Mutating a minibinder against CutA

The target is the bacterial divalent-cation tolerance protein CutA.

Target sequence: MESLPEFLMCLVTCESPDQGEKIARGLLEKRLAACVNILPGARSLYWWEGKIDESAECVLVIKTQEANLGALIAEVKRLHSYSVPEVIAFRIEGGNPDYLRWLADETSAQ

Starting binder sequence: GMTIFDSDNMILIIYDRRDDDGGVGEDDADRFVRSLARRLARDLNANVLVARQDDIYLILAQRQ

Co-folded model of the target and the binder:
């Protein structure tokens, strides 16, 4: 009997939707993620050069296998505009078994 | 407590069982989250994933 892989849902905040797409495509092309959702609409307010400024940010929701996490983090760091991007991982504990098998297939070594 | 991101074809719910109004035990939180996930799948005809790290749950519902 072979054990099933552990699946992860990872959150990454991006500077912009364009950066989010760049990261998402990079992860997908390397099979480090099976699917990436890009959620727009985070507004950030902050002091910059003596004024309160704001930016629109997005959140990536990345689905992958635990085995890929190290490489995924490395690739996010390579592509991200922030010097110290955070990748926060959550273990997937429920979902459609057919979807999870698809997830495993898309993120397994080819 | 709950934070909800609602987009065109997707809902992301972030649920922290420790927040505020009476904190929720792990077993109760698991049952609540799974019940909510089933309701979302049914009512929205959505594919739903449930994920967790420590006391924080993610529920991602994507319409088909």
């Amino acid at each position: 009997m072979e054990s099933l892989p552990e699946f992860l849902m990872c959150l990454v905040t991006c500077e912009s939707p364009d950066q989010g797409e760049k990261i998402a495509r990079g992860l997908l092309e390397k099979r480090l993620a099976a699917c990436v959702n890009i959620l727009p609409g985070a507004r950030s307010l902050y002091w910059w050069e003596g004024k309160i400024d704001e930016s629109a940010e997005c959140v990536l929701v990345i689905k992958t296998q635990e085995a890929n996490l190290g490489a995924l983090i490395a690739e996010v760091k390579r592509l991200h505009s922030y010097s110290v991007p955070e990748v926060i991982a959550f273990r997937i504990e429920g979902g459609n078994p057919d979807y999870l098998r698809w997830l495993a297939d898309e993120t397994s070594a080819q | 407590g709950m934070t909800i991101f609602d987009s065109d074809n997707m809902i992301l719910i972030i649920y922290d069982r420790r927040d505020d109004d009476g904190g929720v035990g792990e077993d109760d939180a698991d049952r609540f989250v799974r019940s909510l996930a089933r309701r979302l799948a049914r009512d929205l005809n959505a594919n739903v994933l449930v994920a967790r790290q420590d006391d924080i749950y993610l529920i991602l519902a994507q319409r088909q």

All structures and outcomes here are computed, not measured by experiment.

Against the starting design, our first baseline, Phe5Leu + Ser7Ala + Asp8Gly + Gln53Arg likely wins on binding. Gln53, on the binder's third strand, packs against target Phe90; arginine keeps that contact, reaches Ile88 and hydrogen-bonds to the Ala89 backbone. Its long stem and polar tip plausibly suit this spot, though the mutations share the credit. Binder Leu5 and Ala7 only graze the target, and Gly8 makes no steady contact. This mutant becomes the baseline.

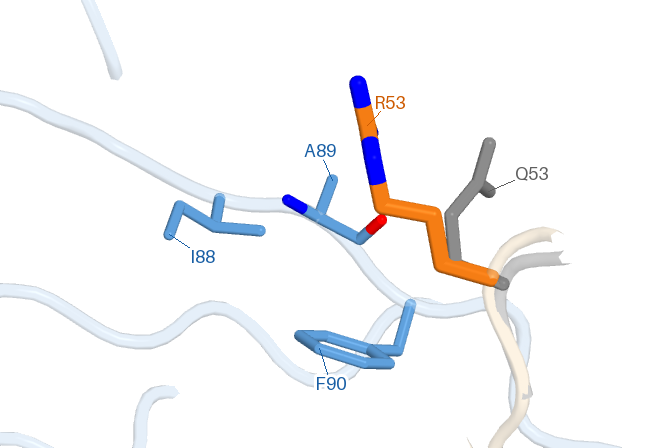
Gln53Arg beside target Ile88, Ala89 and Phe90, with the old side chain gray, the new one orange and target residues blue. In every panel, a dashed line is a polar contact in that particular model; the text goes by what most predictions agree on, which may be fewer bonds.

Ala7Ser + Met10Phe + Arg52Tyr + Gln64Ser is predicted to reduce binding relative to the baseline. On the binder's second strand, Phe10 adds target Ile38 to methionine's contacts with Asn37 and Leu39. Tyr52, however, gives up arginine's packing on target Glu93, and perhaps a helpful charge attraction. The baseline stays.

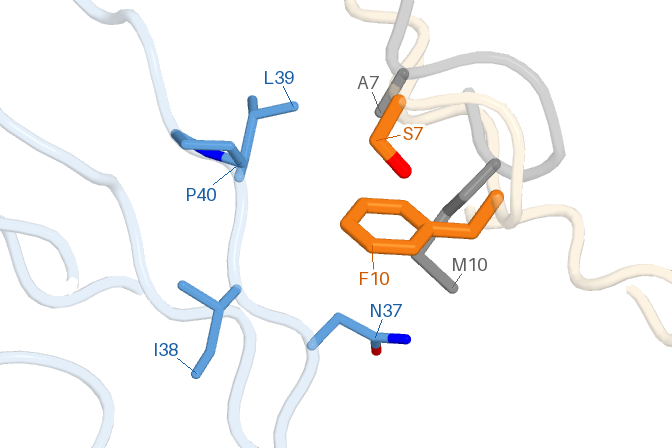
Met10Phe and Ala7Ser near target Asn37, Ile38, Leu39 and Pro40.

Of the baseline and Leu5Ile + Ala51Glu + Leu58Ile, the better predicted binder is the baseline, by far. The mutant has no reliable docked position, so only the old contacts can guide us. Binder Ala51 nestles against target Met9, Phe90 and Ile92, where a larger, charged glutamate probably fits poorly.

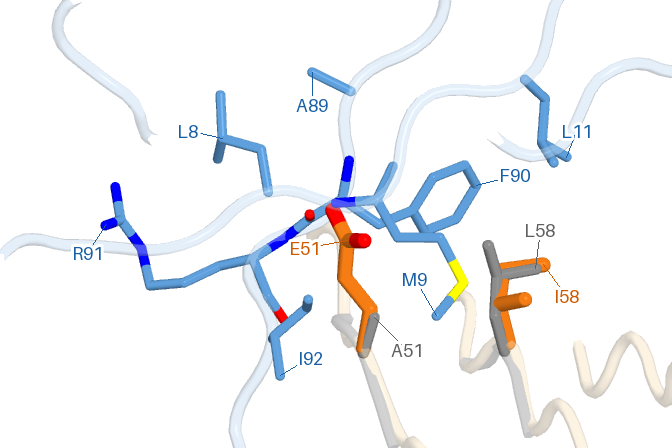
Ala51Glu and Leu58Ile overlaid on the baseline pose, near target Met9, Leu11, Phe90 and Ile92.

With Leu5Phe + Arg52Ser + Leu58Tyr, predicted affinity falls sharply, and no convincing complex forms. Leu58, on the binder's fourth strand, normally rests on target Met9, Leu11 and Phe90. Tyrosine may be the wrong shape for that nonpolar patch, while Ser52 lacks arginine's reach toward target Glu93.

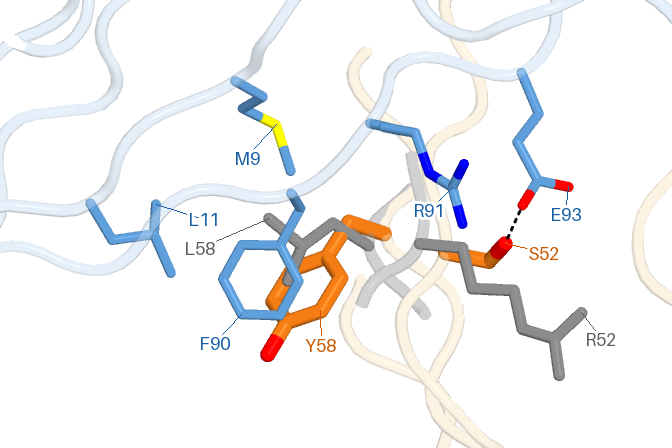
Leu58Tyr and Arg52Ser near target Met9, Leu11, Phe90, Arg91 and Glu93.

Against the baseline, Asn47Leu + Leu49Ala + Arg52Gln likely loses heavily, with no dependable binding position. Leu49, on the binder's third strand, packs against target Met9, Lys63 and Tyr99. Alanine would probably leave that space unfilled, although the other mutations may contribute.

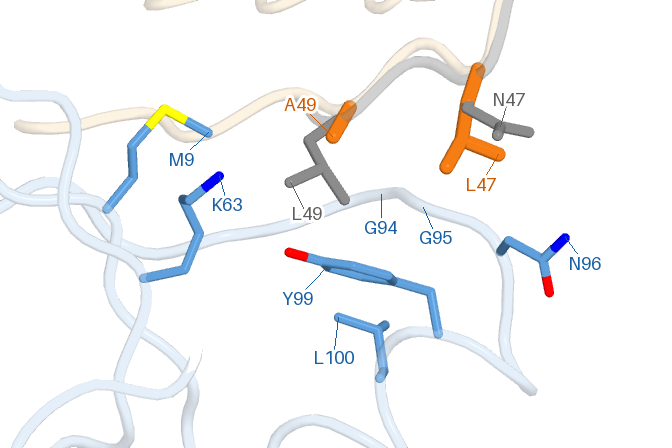
Leu49Ala and Asn47Leu overlaid on the baseline pose, near target Met9, Lys63, Asn96 and Tyr99.

Thr3Asn + Met10Asn + Gly25Pro is predicted to improve binding. Binder Asn10 trades methionine's packing on target Asn37 and Leu39 for a hydrogen bond to Asn37, a natural pairing of amides. Binder Asn47 also settles against target Tyr99. Asn3 and Pro25 make no steady target contact but could influence the fold, so the new bond is only a candidate explanation. This mutant becomes the baseline.

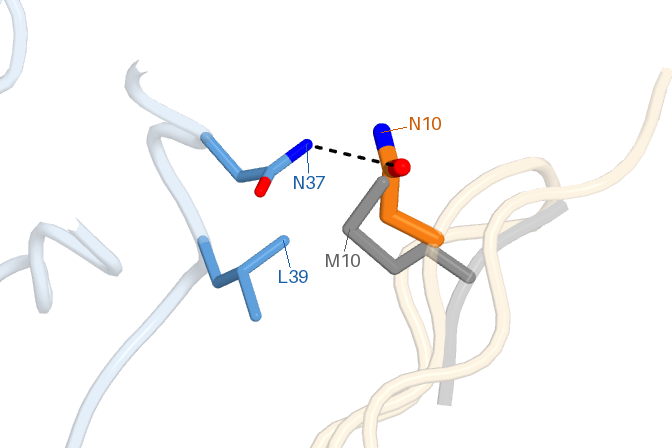
Met10Asn beside target Asn37 and Leu39.

Between the new baseline and Leu49Gln + Val50Thr + Leu58Phe, the prediction strongly favors the baseline. The mutant cannot be placed with confidence. Gln49 would bring a polar group among target Met9, Ile92 and Tyr99, and Phe58 a rigid ring where leucine fits. Binder Val50 hydrogen-bonds to target Glu93 and Gly94 through its backbone, which threonine could in principle also do.

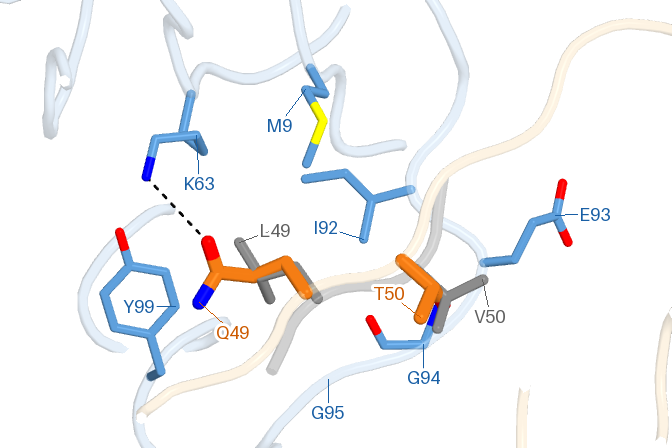
Leu49Gln and Val50Thr near target Met9, Lys63, Ile92, Glu93, Gly94 and Tyr99.

When you introduce Ala7Pro + Leu12Glu + Ala51Ser, computed affinity drops steeply, and the docking becomes uncertain. Binder Leu12 ordinarily packs on target Leu39, and Ala51 on Met9, Phe90 and Ile92. Both replacements put polar groups against greasy surfaces, probably shedding water without gaining a partner.

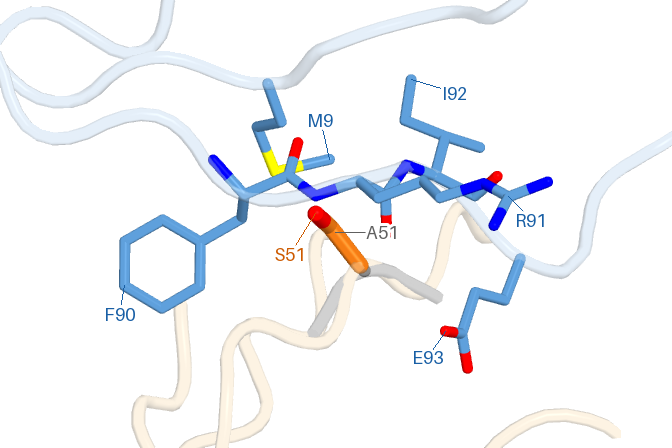
Ala51Ser overlaid on the baseline pose, near target Met9, Phe90 and Ile92.

Ala7Ile + Val48Thr + Val50His + Gln62Leu likely loses to the baseline by a wide margin. Yet binder Ile7 packs more fully on target Leu39 and Pro40, His50 keeps the backbone bonds to Glu93 and Gly94, and Leu62 meets Tyr99. Binder Leu5 and Asn47 lose their packing on target Val59 and Tyr99, respectively, but the contacts do not readily explain so large a drop.

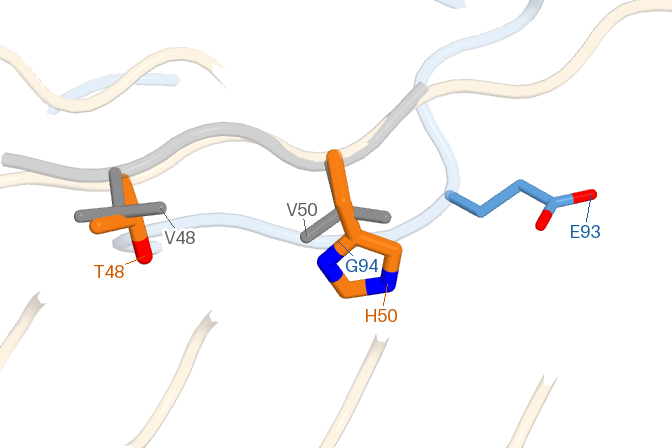
Val50His and Val48Thr beside target Glu93 and Gly94.

Leu12Met + Arg52Asp + Arg53Phe + Gln62Met greatly reduces predicted binding. Binder Asp52 retains the backbone bond to target Arg91 but sets a negative charge near Glu93, which should repel it. Phe53 keeps only target Phe90, losing Ile88 and the Ala89 bond. Extra packing by the two methionines apparently cannot compensate.

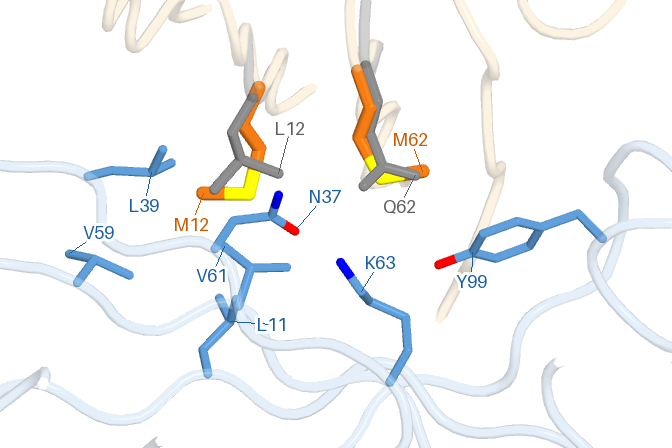
Leu12Met and Gln62Met near target Leu11, Leu39, Val61 and Tyr99.

Of the baseline and Asn10His + Asn47Glu + Ile56Ser + Gln62Leu, the baseline is expected to bind better. Binder His10 still hydrogen-bonds to target Asn37, while Glu47 leaves Tyr99 to bond with Asn96. Ser56 offers target Phe90 less nonpolar surface than isoleucine, and binder Leu49 loses target Ile92. Thinner hydrophobic packing may be the cost.

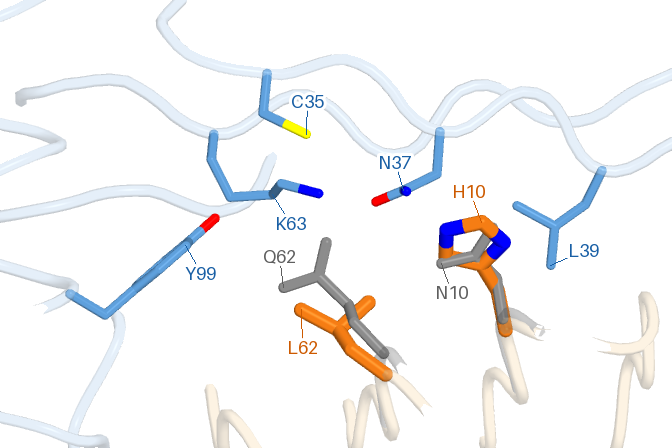
Asn10His and Gln62Leu near target Cys35, Asn37, Lys63 and Tyr99.

With Leu49Phe + Arg52Ile + Leu58Phe + Gln62Met, modelled affinity falls a long way, and no trustworthy arrangement emerges. Both binder leucines pack around target Met9. Phenylalanine is hydrophobic too, so the result suggests that shape matters here, though the other mutations cloud that reading.

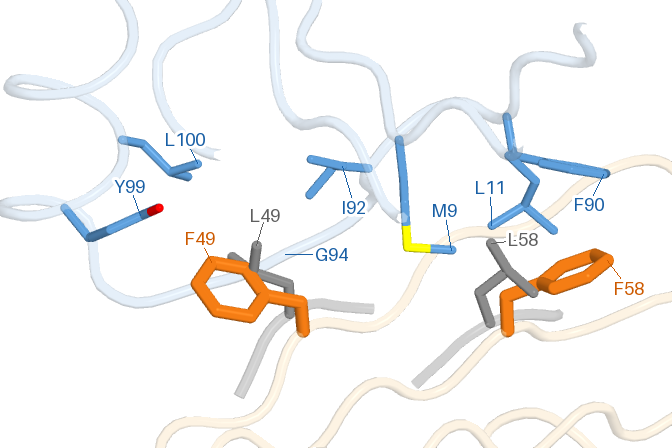
Leu49Phe and Leu58Phe near target Met9, Leu11, Phe90, Ile92 and Tyr99.

Against the baseline, Leu49Ile + Arg52Tyr + Arg53Phe likely loses badly. Binder Ile49, branching closer to the backbone than leucine, no longer reaches target Lys63. Phe53 again forfeits target Ile88 and Ala89, while Tyr52 this time keeps Glu93. Binder Leu12 and Asn47 also lose their packing, so the damage may be spread out.

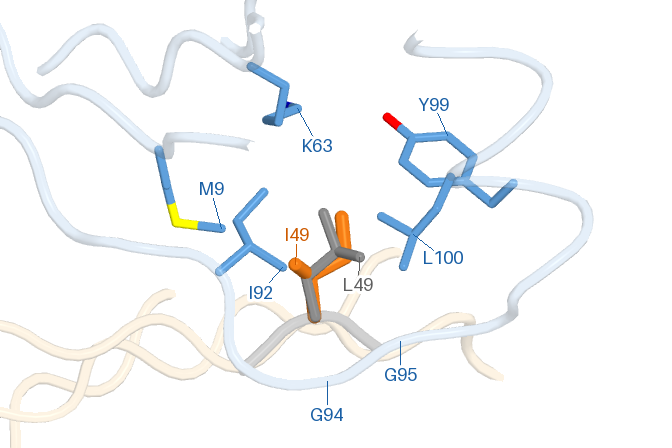
Leu49Ile near target Met9, Lys63, Ile92 and Tyr99.

The predicted effect of Leu12Ala + Arg34His + Leu49Ile + Leu58Met is much weaker binding. Binder Ala12 only brushes target Leu39, and Ile49 again misses Lys63, although Met58 adds Val61. In the binder's helix, His34 replaces a positive residue near target Glu93, and Asp30 now lies close to that glutamate. Lost packing and charge repulsion may both contribute.

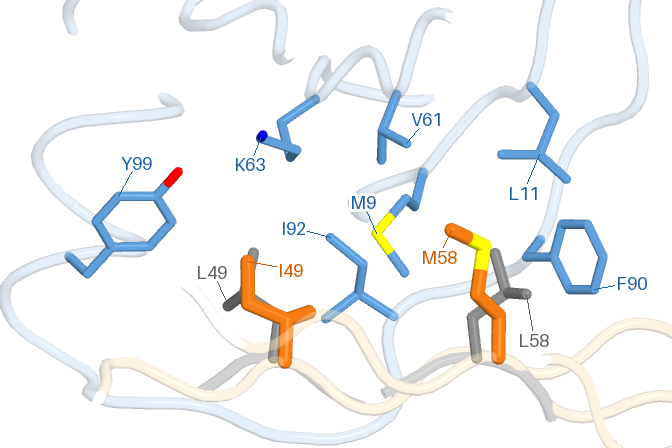
Leu49Ile and Leu58Met near target Met9, Leu11, Val61, Lys63 and Phe90.

Between the baseline and Leu5Val + Ala7Glu + Arg34Glu + Arg53Phe, the baseline is by far the better predicted binder. Binder Val5 shifts from target Val59 to Leu39, Glu7 brings a charge against Leu39 and Pro40, and Glu34 loses arginine's faint contact with Glu93. Phe53 once more lacks Ile88 and the Ala89 bond, a recurring loss that points to arginine's value without isolating it.

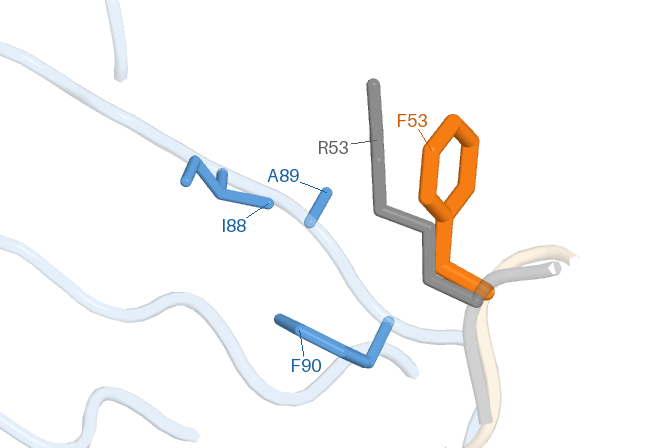
Arg53Phe beside target Ile88, Ala89 and Phe90.

When you introduce Asn47Phe + Leu60Asn + Gln62Asp, predicted affinity plunges, and the binder finds no reliable position. Leu60, on its fourth strand, normally packs on target Met9 and Lys63. A shorter, polar asparagine probably covers them poorly, and Phe47 may crowd target Tyr99.

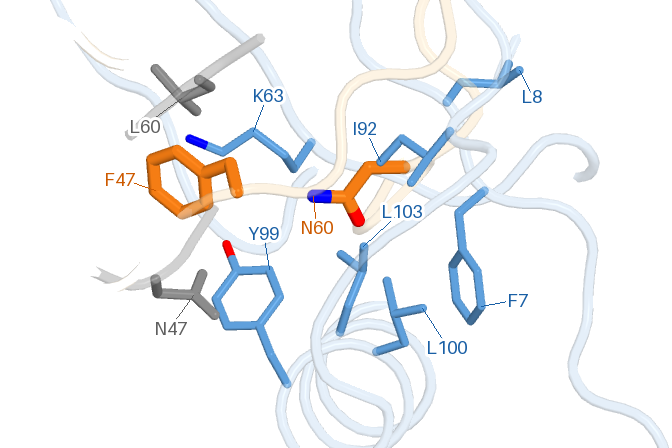
Asn47Phe and Leu60Asn overlaid on the baseline pose, near target Lys63, Ile92, Tyr99 and Leu100.

The best design carries Phe5Leu + Ser7Ala + Asp8Gly + Gln53Arg together with Thr3Asn + Met10Asn + Gly25Pro. It is predicted to bind far better than the starting design, through a confidently modelled interface.

Final binder sequence: GMNILDAGNNILIIYDRRDDDGGVPEDDADRFVRSLARRLARDLNANVLVARRDDIYLILAQRQ

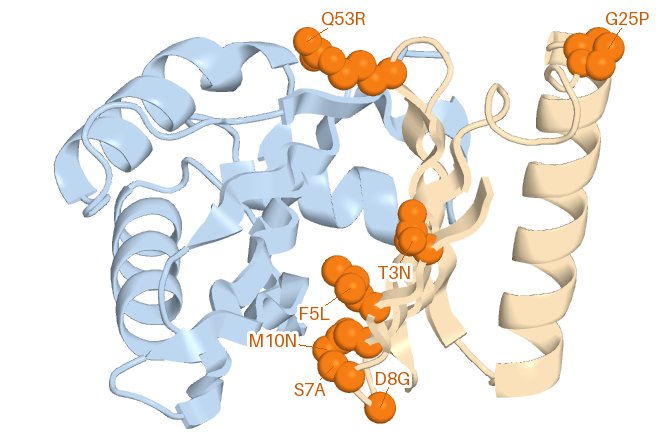
The final complex, with the target pale blue, the binder pale orange and side chains that differ from the start as orange spheres.

The predictions favor a binder strand that pairs with CutA, with the backbones of binder Val50 and Arg52 bonded to target Arg91, Glu93 and Gly94. Beside it, they favor a close-fitting nonpolar face: leucines at 49, 58 and 60 and a small alanine at 51 around target Met9, Ile56 against Phe90, Leu12 against Leu39 and Leu5 against Val59. At the edges they favor Arg53 reaching target Ile88, Ala89 and Phe90, Arg52 alongside Glu93, Asn10 bonded to Asn37 and Asn47 against Tyr99.

They disfavor polar groups on the nonpolar face, reshaping the leucines at 49 and 58, phenylalanine at 53 and negative charge near target Glu93. Because the mutations always come in groups, each single-position preference remains an inference.